# Nanobody design against a Chthoniobacterales response regulator

The target is a response regulator transcription factor from a Chthoniobacterales bacterium.

Target sequence: MRVLIADDERAFATTFADLLRSCGHEVVDVVFSGLDAIRSYHRHRPDVVLMDFNMARLNGLTACRNILSSDPAGRIIFLTGVSNAADLDPLLSGAIASLRKPIKVQELEDVLRNLQGGPAAPAQADGK

Starting nanobody, numbered sequentially along the chain: EVQLVESGGGLVQAGGSLRLSCVASGITLSNDALAWYRQPPGNERDWVATIDEDESVNADSVKGRFTVSRDNAKNTLYLQMNSLEPEDTATYYCWDSNHQIWGQGTLVTVSS

A model of the two together, with the target as the first chain:
Amino acid sequence: MRVLIADDERAFATTFADLLRSCGHEVVDVVFSGLDAIRSYHRHRPDVVLMDFNMARLNGLTACRNILSSDPAGRIIFLTGVSNAADLDPLLSGAIASLRKPIKVQELEDVLRNLQGGPAAPAQADGK
Amino acid sequence: EVQLVESGGGLVQAGGSLRLSCVASGITLSNDALAWYRQPPGNERDWVATIDEDESVNADSVKGRFTVSRDNAKNTLYLQMNSLEPEDTATYYCWDSNHQIWGQGTLVTVSS
Repeated sequence: MRVLIADDERAFATTFADLLRSCGHEVVDVVFSGLDAIRSYHRHRPDVVLMDFNMARLNGLTACRNILSSDPAGRIIFLTGVSNAADLDPLLSGAIASLRKPIKVQELEDVLRNLQGGPAAPAQADGK
Repeated sequence: EVQLVESGGGLVQAGGSLRLSCVASGITLSNDALAWYRQPPGNERDWVATIDEDESVNADSVKGRFTVSRDNAKNTLYLQMNSLEPEDTATYYCWDSNHQIWGQGTLVTVSS
């Protein structure tokens, strides 16, 4: 999948990008703010955005809303460092999932695999 | 009642300039991330620019020509459009991210 990573923890974002590449994904960009995530999304049109919820220069929720307002089909997965984050509800944010840091690559791969198969229960014979 | 009202659109020749305004009533814009979008005739709505506090990002198609700003004392978002091109012809909308509301739009027509 083509992946955009938006996380203001640069060491984490860079290391995680390398892990995703080793798993066969393309990381189209790594950005460190919500504002840059919005611009990079429109430039690259990724398959999925991994978005840190707590970013200093436009938080992840607001960046998510900006992207989805012009591309409702956008796929955003929040990454959170806080175990008690309350406002990650997909109905409120529009994001398709949230994952708690530290993130296991296998856990992310499972979410990404489900995106390629779609969120609907697979129809048995329809080819996707 | 919460409203966003755009103004400042009109007919302008290529190479010209316009300044669009978006005035809010019923809400305060000062803490909100705000955006400009445009819808060219017969096309989808395109992202133009987003501003959060004093920082902003623009779409590549308008970089260096358009500037987004805000005046919190007037509860107003601005879009300064310079070096206008016929491809900039569209209805321009403002959008408030926190309240997830749109203005009604203002038409900009750029003639060659």

Every structure and binding outcome here comes from prediction, not measurement.

## The CDR2 and CDR3 contacts

Round 1 changes the binder's Thr50 to Ser, in CDR2, and the modelled interaction gets much weaker. Thr50 rests against target Leu35 and Ile38 and hydrogen-bonds to target Asn66, all in helices. The serine variant cannot be placed reliably. Serine keeps the hydroxyl, so the missing methyl group probably matters beside these hydrophobic residues.

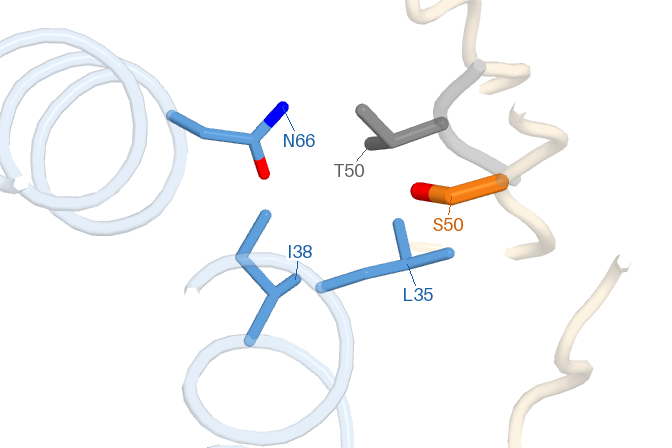
Binder Thr50 to Ser, with the old side chain in gray, the new one in orange, and target Leu35, Ile38 and Asn66 in blue. Here and below, any dashes link polar atoms that lie close in one sampled model; the text counts only contacts that most of the models share.

Round 2 substitutes Ser97 to Val in CDR3, which the calculation strongly disfavors. Ser97 only grazes target Thr62, Arg65 and Asn66, and the variant has no dependable pose. Such light contacts do not explain so large a loss.

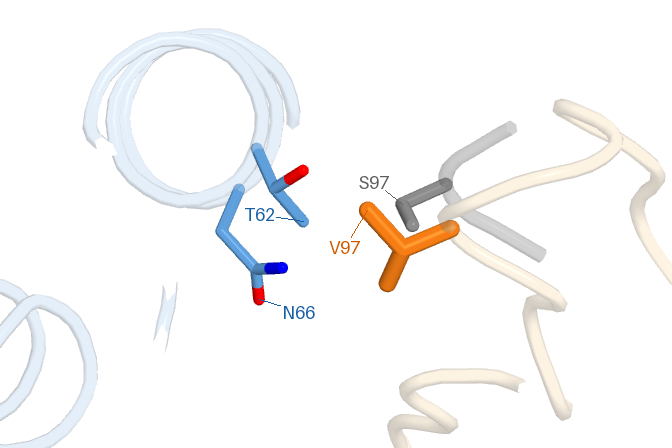
Binder Ser97 to Val, beside target Thr62 and Asn66.

Round 3 pairs Asn58 to Val in CDR2 with Gln100 to Tyr in CDR3, and the predicted effect is negative. Either residue at 58 just brushes target Arg39. Gln100 lies against target Arg65, which tyrosine hardly reaches. That loss may contribute, but the substitutions are not separated.

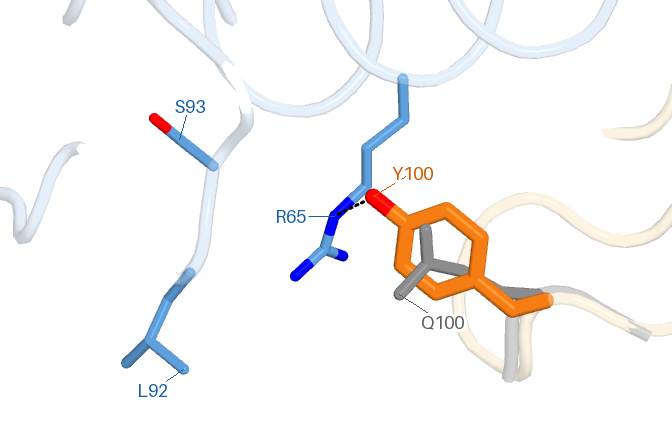
Binder Gln100 to Tyr, with target Arg65, Leu92 and Ser93.

Round 4 combines Thr50 to Tyr in CDR2 with Trp95 to Gln in CDR3. By the model, this design is far less likely to bind. It gives up both the threonine and a ring that covers target Arg65, Asn66 and Ser69. No reliable complex emerges, and neither substitution can be blamed alone.

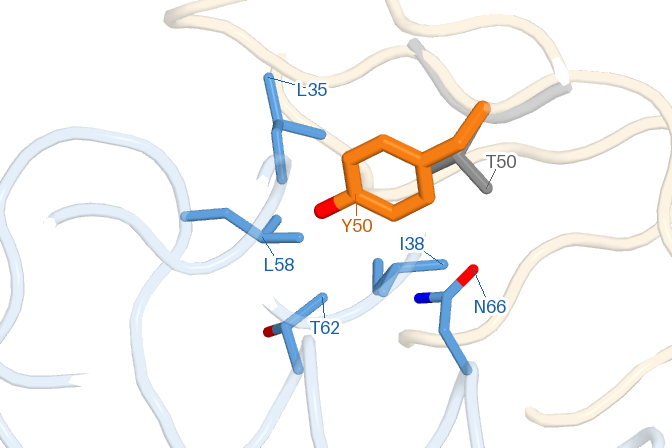
Binder Thr50 to Tyr, overlaid on the earlier design's pose, with target Leu35, Ile38, Leu58, Thr62 and Asn66.

In round 5, binder Gln100 to Trp is predicted to weaken binding. Tryptophan sits against target Arg65 as glutamine does, so the contacts leave the difference unexplained.

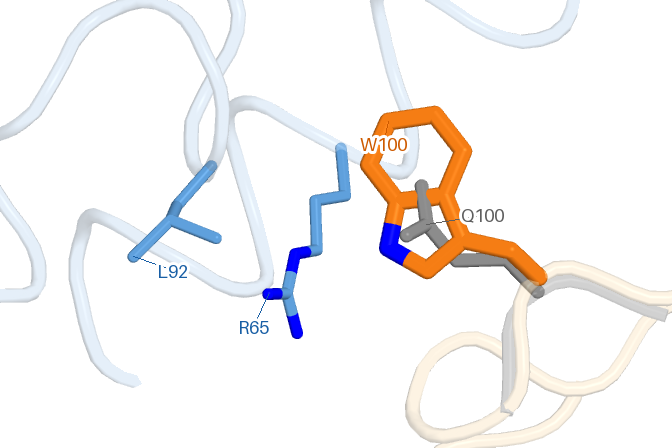
Binder Gln100 to Trp, near target Arg65 and Leu92.

Round 6 tries Gln100 to Arg at the same position, and the calculation disfavors it. Arginine gains a hydrogen bond to the backbone of target Leu92 but brings a positive charge close to target Arg65. Repulsion, which neutral glutamine avoids, may outweigh the new bond.

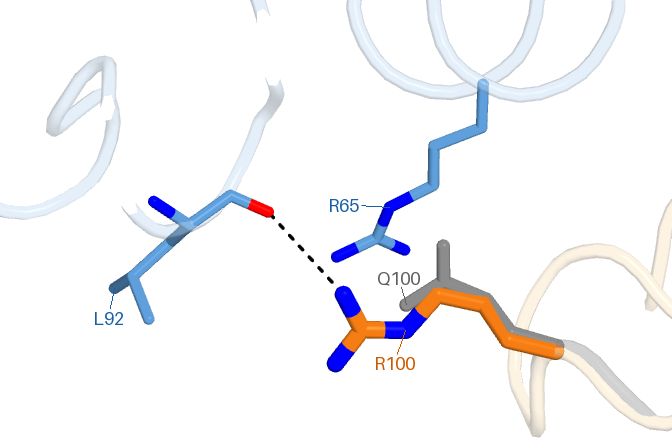
Binder Gln100 to Arg, near target Arg65 and Leu92.

## Around the target's Leu35 and Ile38

Round 7 changes Asp52 to Pro in CDR2, with a strongly negative predicted effect. Asp52 lies against target Leu35 and Leu58, while the proline variant's placement is uncertain. Those neighbors are hydrophobic, but proline also restricts the backbone and may distort the loop.

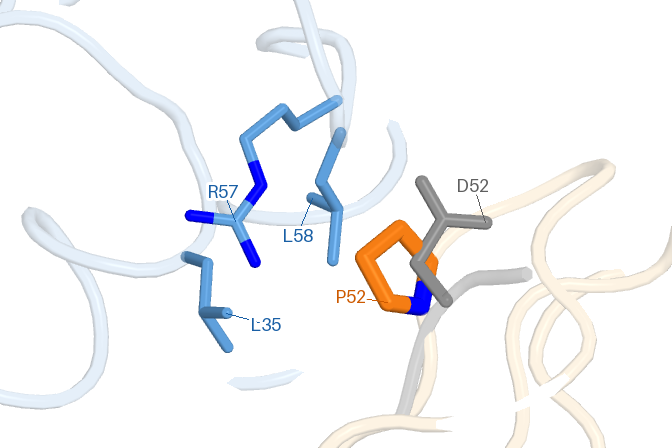
Binder Asp52 to Pro, with target Leu35, Arg57 and Leu58.

Round 8 takes Ala35 to Phe in CDR1, and the modelled interaction weakens sharply. The alanine makes only glancing contact with target Asn66, and the variant yields no trustworthy complex. There is probably too little room here for an aromatic ring.

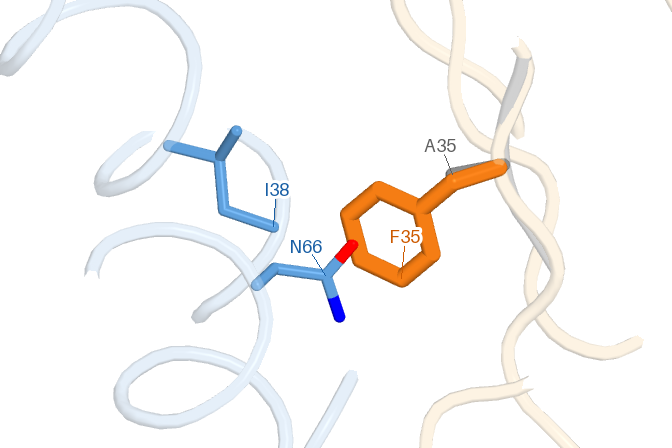
Binder Ala35 to Phe, overlaid on the earlier design's pose, with target Ile38 and Asn66.

In round 9, Val57 to Ser in CDR2 is heavily disfavored by the calculation. Valine nestles against target Leu35 and Arg39, and with serine the model settles on no clear arrangement. A small polar group likely cannot replace valine's nonpolar contact with the leucine and the arginine's hydrocarbon stem.

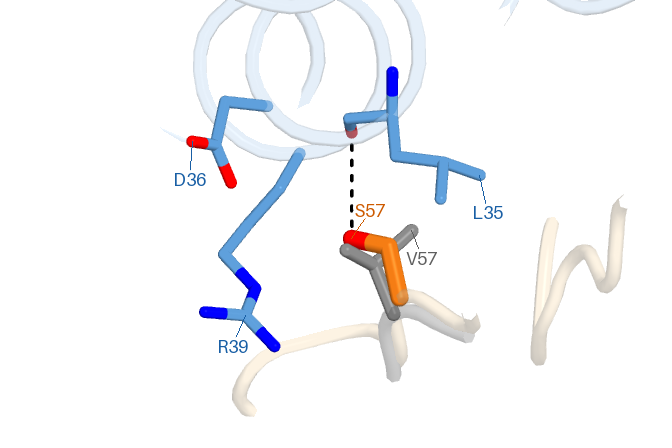
Binder Val57 to Ser, with target Leu35, Asp36 and Arg39.

Round 10 substitutes binder Thr50 to Trp, which is predicted to weaken binding greatly. The variant cannot be positioned with confidence. An indole is presumably too large for the space threonine occupies among target Leu35, Ile38 and Asn66. The starting design remains the current lead.

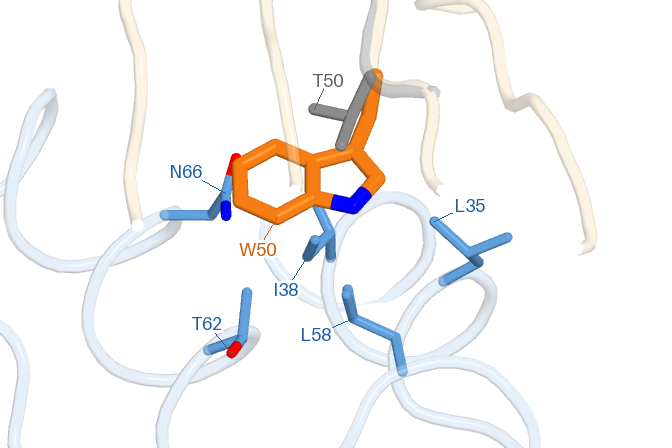
Binder Thr50 to Trp, overlaid on the earlier design's pose, with target Leu35, Ile38, Leu58, Thr62 and Asn66.

## The target helix from Thr62 to Ser70

Round 11 combines Asn58 to Gln in CDR2 with Trp95 to Gln in CDR3, and the modelled interaction gets stronger. Position 58 still only skims target Arg39. At 95, tryptophan's contact with target Arg65, Asn66 and Ser69 gives way to a hydrogen bond to Ser69, and binder Ser97 gains one to target Asn66.

Glutamine may suit this polar helix face better than a bulky ring, although neither substitution is tested alone. Trp95 to Gln also appears in round 4, which suggests that Tyr50 is the problem there. Gln58 and Gln95 are both carried forward in the current lead.

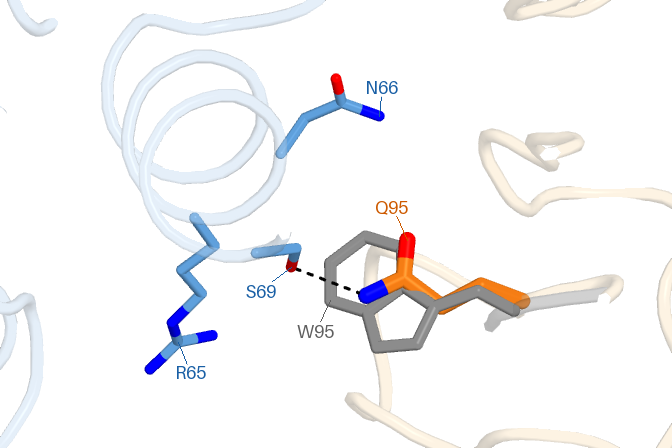
Binder Trp95 to Gln, with target Arg65, Asn66 and Ser69.

Round 12 makes two binder substitutions, Val57 to Asp and Ser97 to His. The predicted effect is large and negative, and no credible pose results. Aspartate puts a charge where valine meets target Leu35, while histidine replaces the hydroxyl bonded to target Asn66. Either could be responsible.

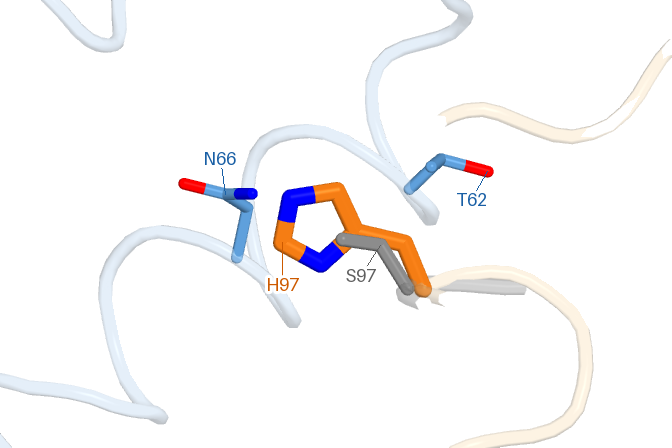
Binder Ser97 to His, overlaid on the earlier design's pose, with target Thr62 and Asn66.

Round 13 changes Ala33 to Leu in CDR1, leaving the design much less likely to bind, by the model. Alanine scarcely reaches target Leu58 and Thr62, whereas leucine presses on both and on Asn66. However, binder Thr50 loses its hydrogen bond to target Asn66, and binder Tyr37 loses its packing against target Ser69. The added bulk seems to displace more valuable contacts than it makes.

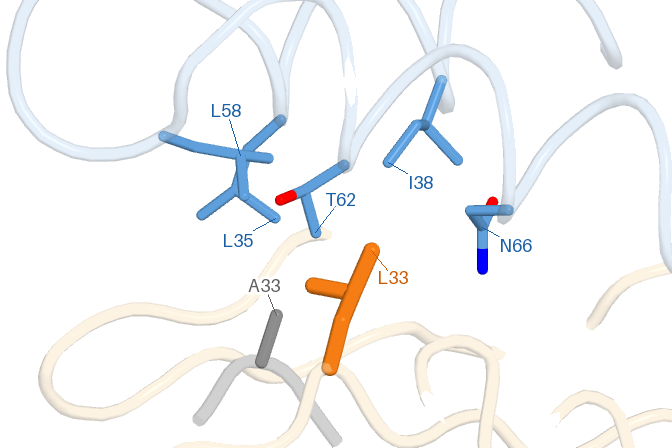
Binder Ala33 to Leu, with target Leu35, Ile38, Leu58, Thr62 and Asn66.

In round 14, binder Ser97 to Arg is strongly disfavored by the calculation. The serine that bonds to target Asn66 is gone, and the complex becomes uncertain. Arginine may be too long for the site, or its charge may clash with target Arg65.

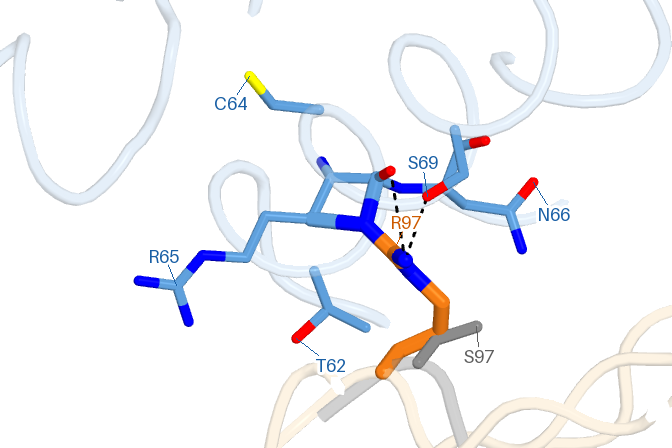
Binder Ser97 to Arg, with target Thr62, Arg65, Asn66 and Ser69.

## Between the target's Leu35 and Asn66

Round 15 tries binder Thr50 to Leu, which is predicted to weaken binding. Leucine contacts target Leu58 and Asn66 instead of Leu35 and Ile38, and its side chain cannot hydrogen-bond. Binder Asp52 also loses contact with target Leu35, and binder Ser97 its bond to target Asn66. Hydrophobicity alone appears insufficient at position 50.

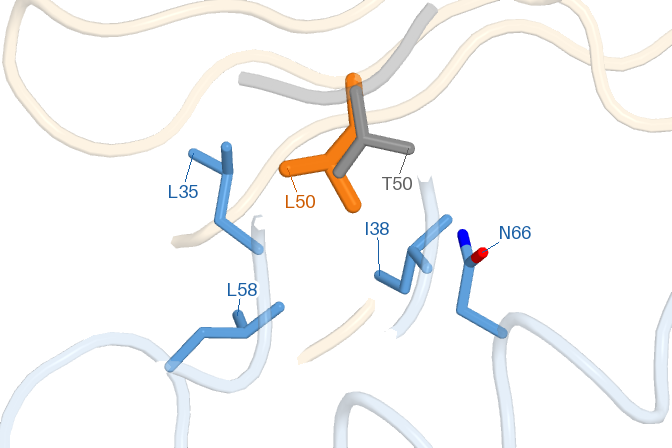
Binder Thr50 to Leu, with target Leu35, Ile38, Leu58 and Asn66.

Round 16 pairs Thr50 to Gln in CDR2 with Asn98 to Thr in CDR3, and the modelled interaction gets far weaker. Asn98 has only marginal contact with target Thr62 and Arg65, and the variant offers no reliable structure to compare. Earlier rounds point to the loss of Thr50, though Thr98 may contribute.

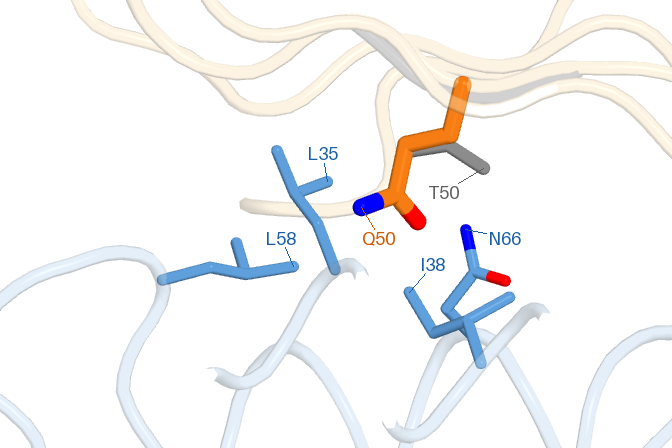
Binder Thr50 to Gln, overlaid on the earlier design's pose, with target Leu35, Ile38, Leu58 and Asn66.

Round 17 substitutes Ser97 to Ile in CDR3, which the calculation favors. Isoleucine trades the hydrogen bond to target Asn66 for packing against target Thr62 and Asn66, and it joins the current lead.

A simple preference for hydrophobic residues would not explain this, since valine is strongly disfavored in round 2. That variant still has Trp95 and Asn58, so the difference may lie in the surrounding binder residues, in isoleucine's longer reach, or in both.

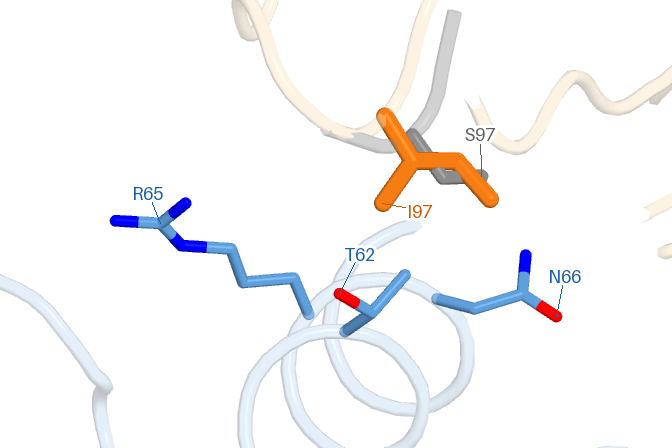
Binder Ser97 to Ile, with target Thr62, Arg65 and Asn66.

Round 18 changes binder Thr50 to Asn, and the predicted effect is strongly negative. In the current lead, threonine fits against target Leu35, Ile38 and Asn66 and keeps its hydrogen bond. The asparagine variant finds no convincing pose. Its amide can hydrogen-bond but probably cannot reproduce threonine's compact nonpolar fit.

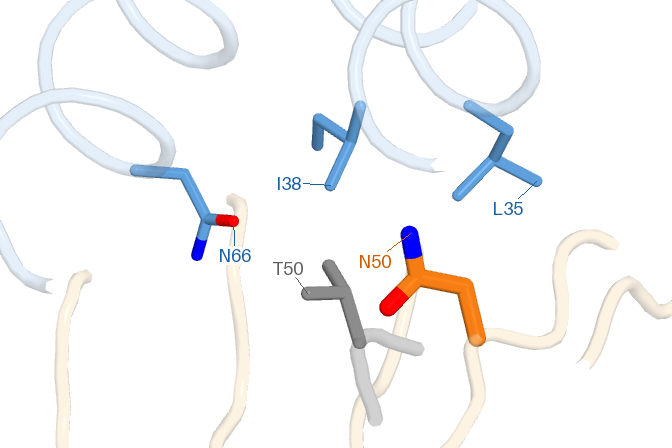
Binder Thr50 to Asn, with target Leu35, Ile38 and Asn66.

Round 19 combines Ser56 to Phe with Val57 to Trp in CDR2. By the model, binding becomes far less likely. Ser56 only brushes target Leu35, while Val57 fits against target Leu35 and Arg39. The variant cannot be placed reliably, perhaps because one or both rings crowd the helix.

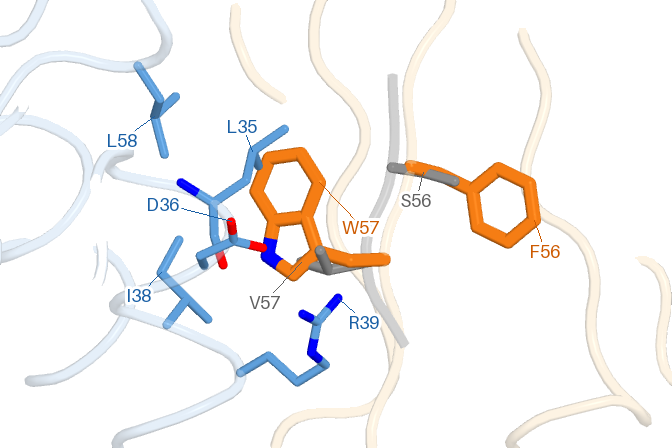
Binder Ser56 to Phe and Val57 to Trp, overlaid on the earlier design's pose, with target Leu35, Asp36, Ile38, Arg39 and Leu58.

## The whole interface

The best design is the one from round 17, carrying Asn58 to Gln, Trp95 to Gln and Ser97 to Ile. By the model it is far more likely to bind than the start, and its interface is predicted with confidence.

Final sequence: EVQLVESGGGLVQAGGSLRLSCVASGITLSNDALAWYRQPPGNERDWVATIDEDESVQADSVKGRFTVSRDNAKNTLYLQMNSLEPEDTATYYCQDINHQIWGQGTLVTVSS

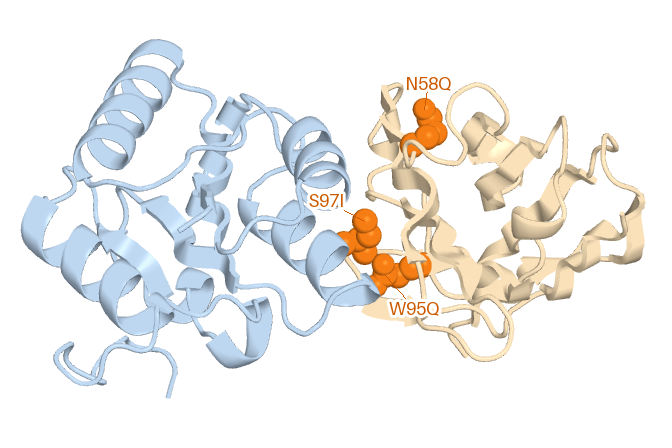
The final complex, with the target in pale blue, the binder in pale orange, and side chains that differ from the start as orange spheres.

In CDR2, the predictions favor compact side chains around target Leu35. Binder Thr50 offers both nonpolar contact and a hydrogen bond to target Asn66, and every design that replaces it is disfavored. The calculation also prefers keeping binder Val57 and Asp52 over the alternatives tried.

In CDR3, the predictions favor polar Gln95 facing target Ser69 (introduced together with Gln58), Ile97 against target Thr62 and Asn66 in that background, and neutral Gln100 beside target Arg65.

Untested binder positions complete the modelled interface. Tyr37 hydrogen-bonds to target Asn66, and Trp47 covers target Ile38, Arg39 and His42. Binder Trp102 and Arg45 both meet target Ser69, while binder Glu55 and Asp60 form salt bridges with target Arg57 and Arg43, respectively.

On the binder, the predictions argue against added bulk at 33, 35 and 50, proline at 52, serine at 57, paired aromatics at 56 and 57, and arginine at 97 or 100. They also disfavor the substitutions that gain packing at the cost of the hydrogen bond between binder Thr50 and target Asn66.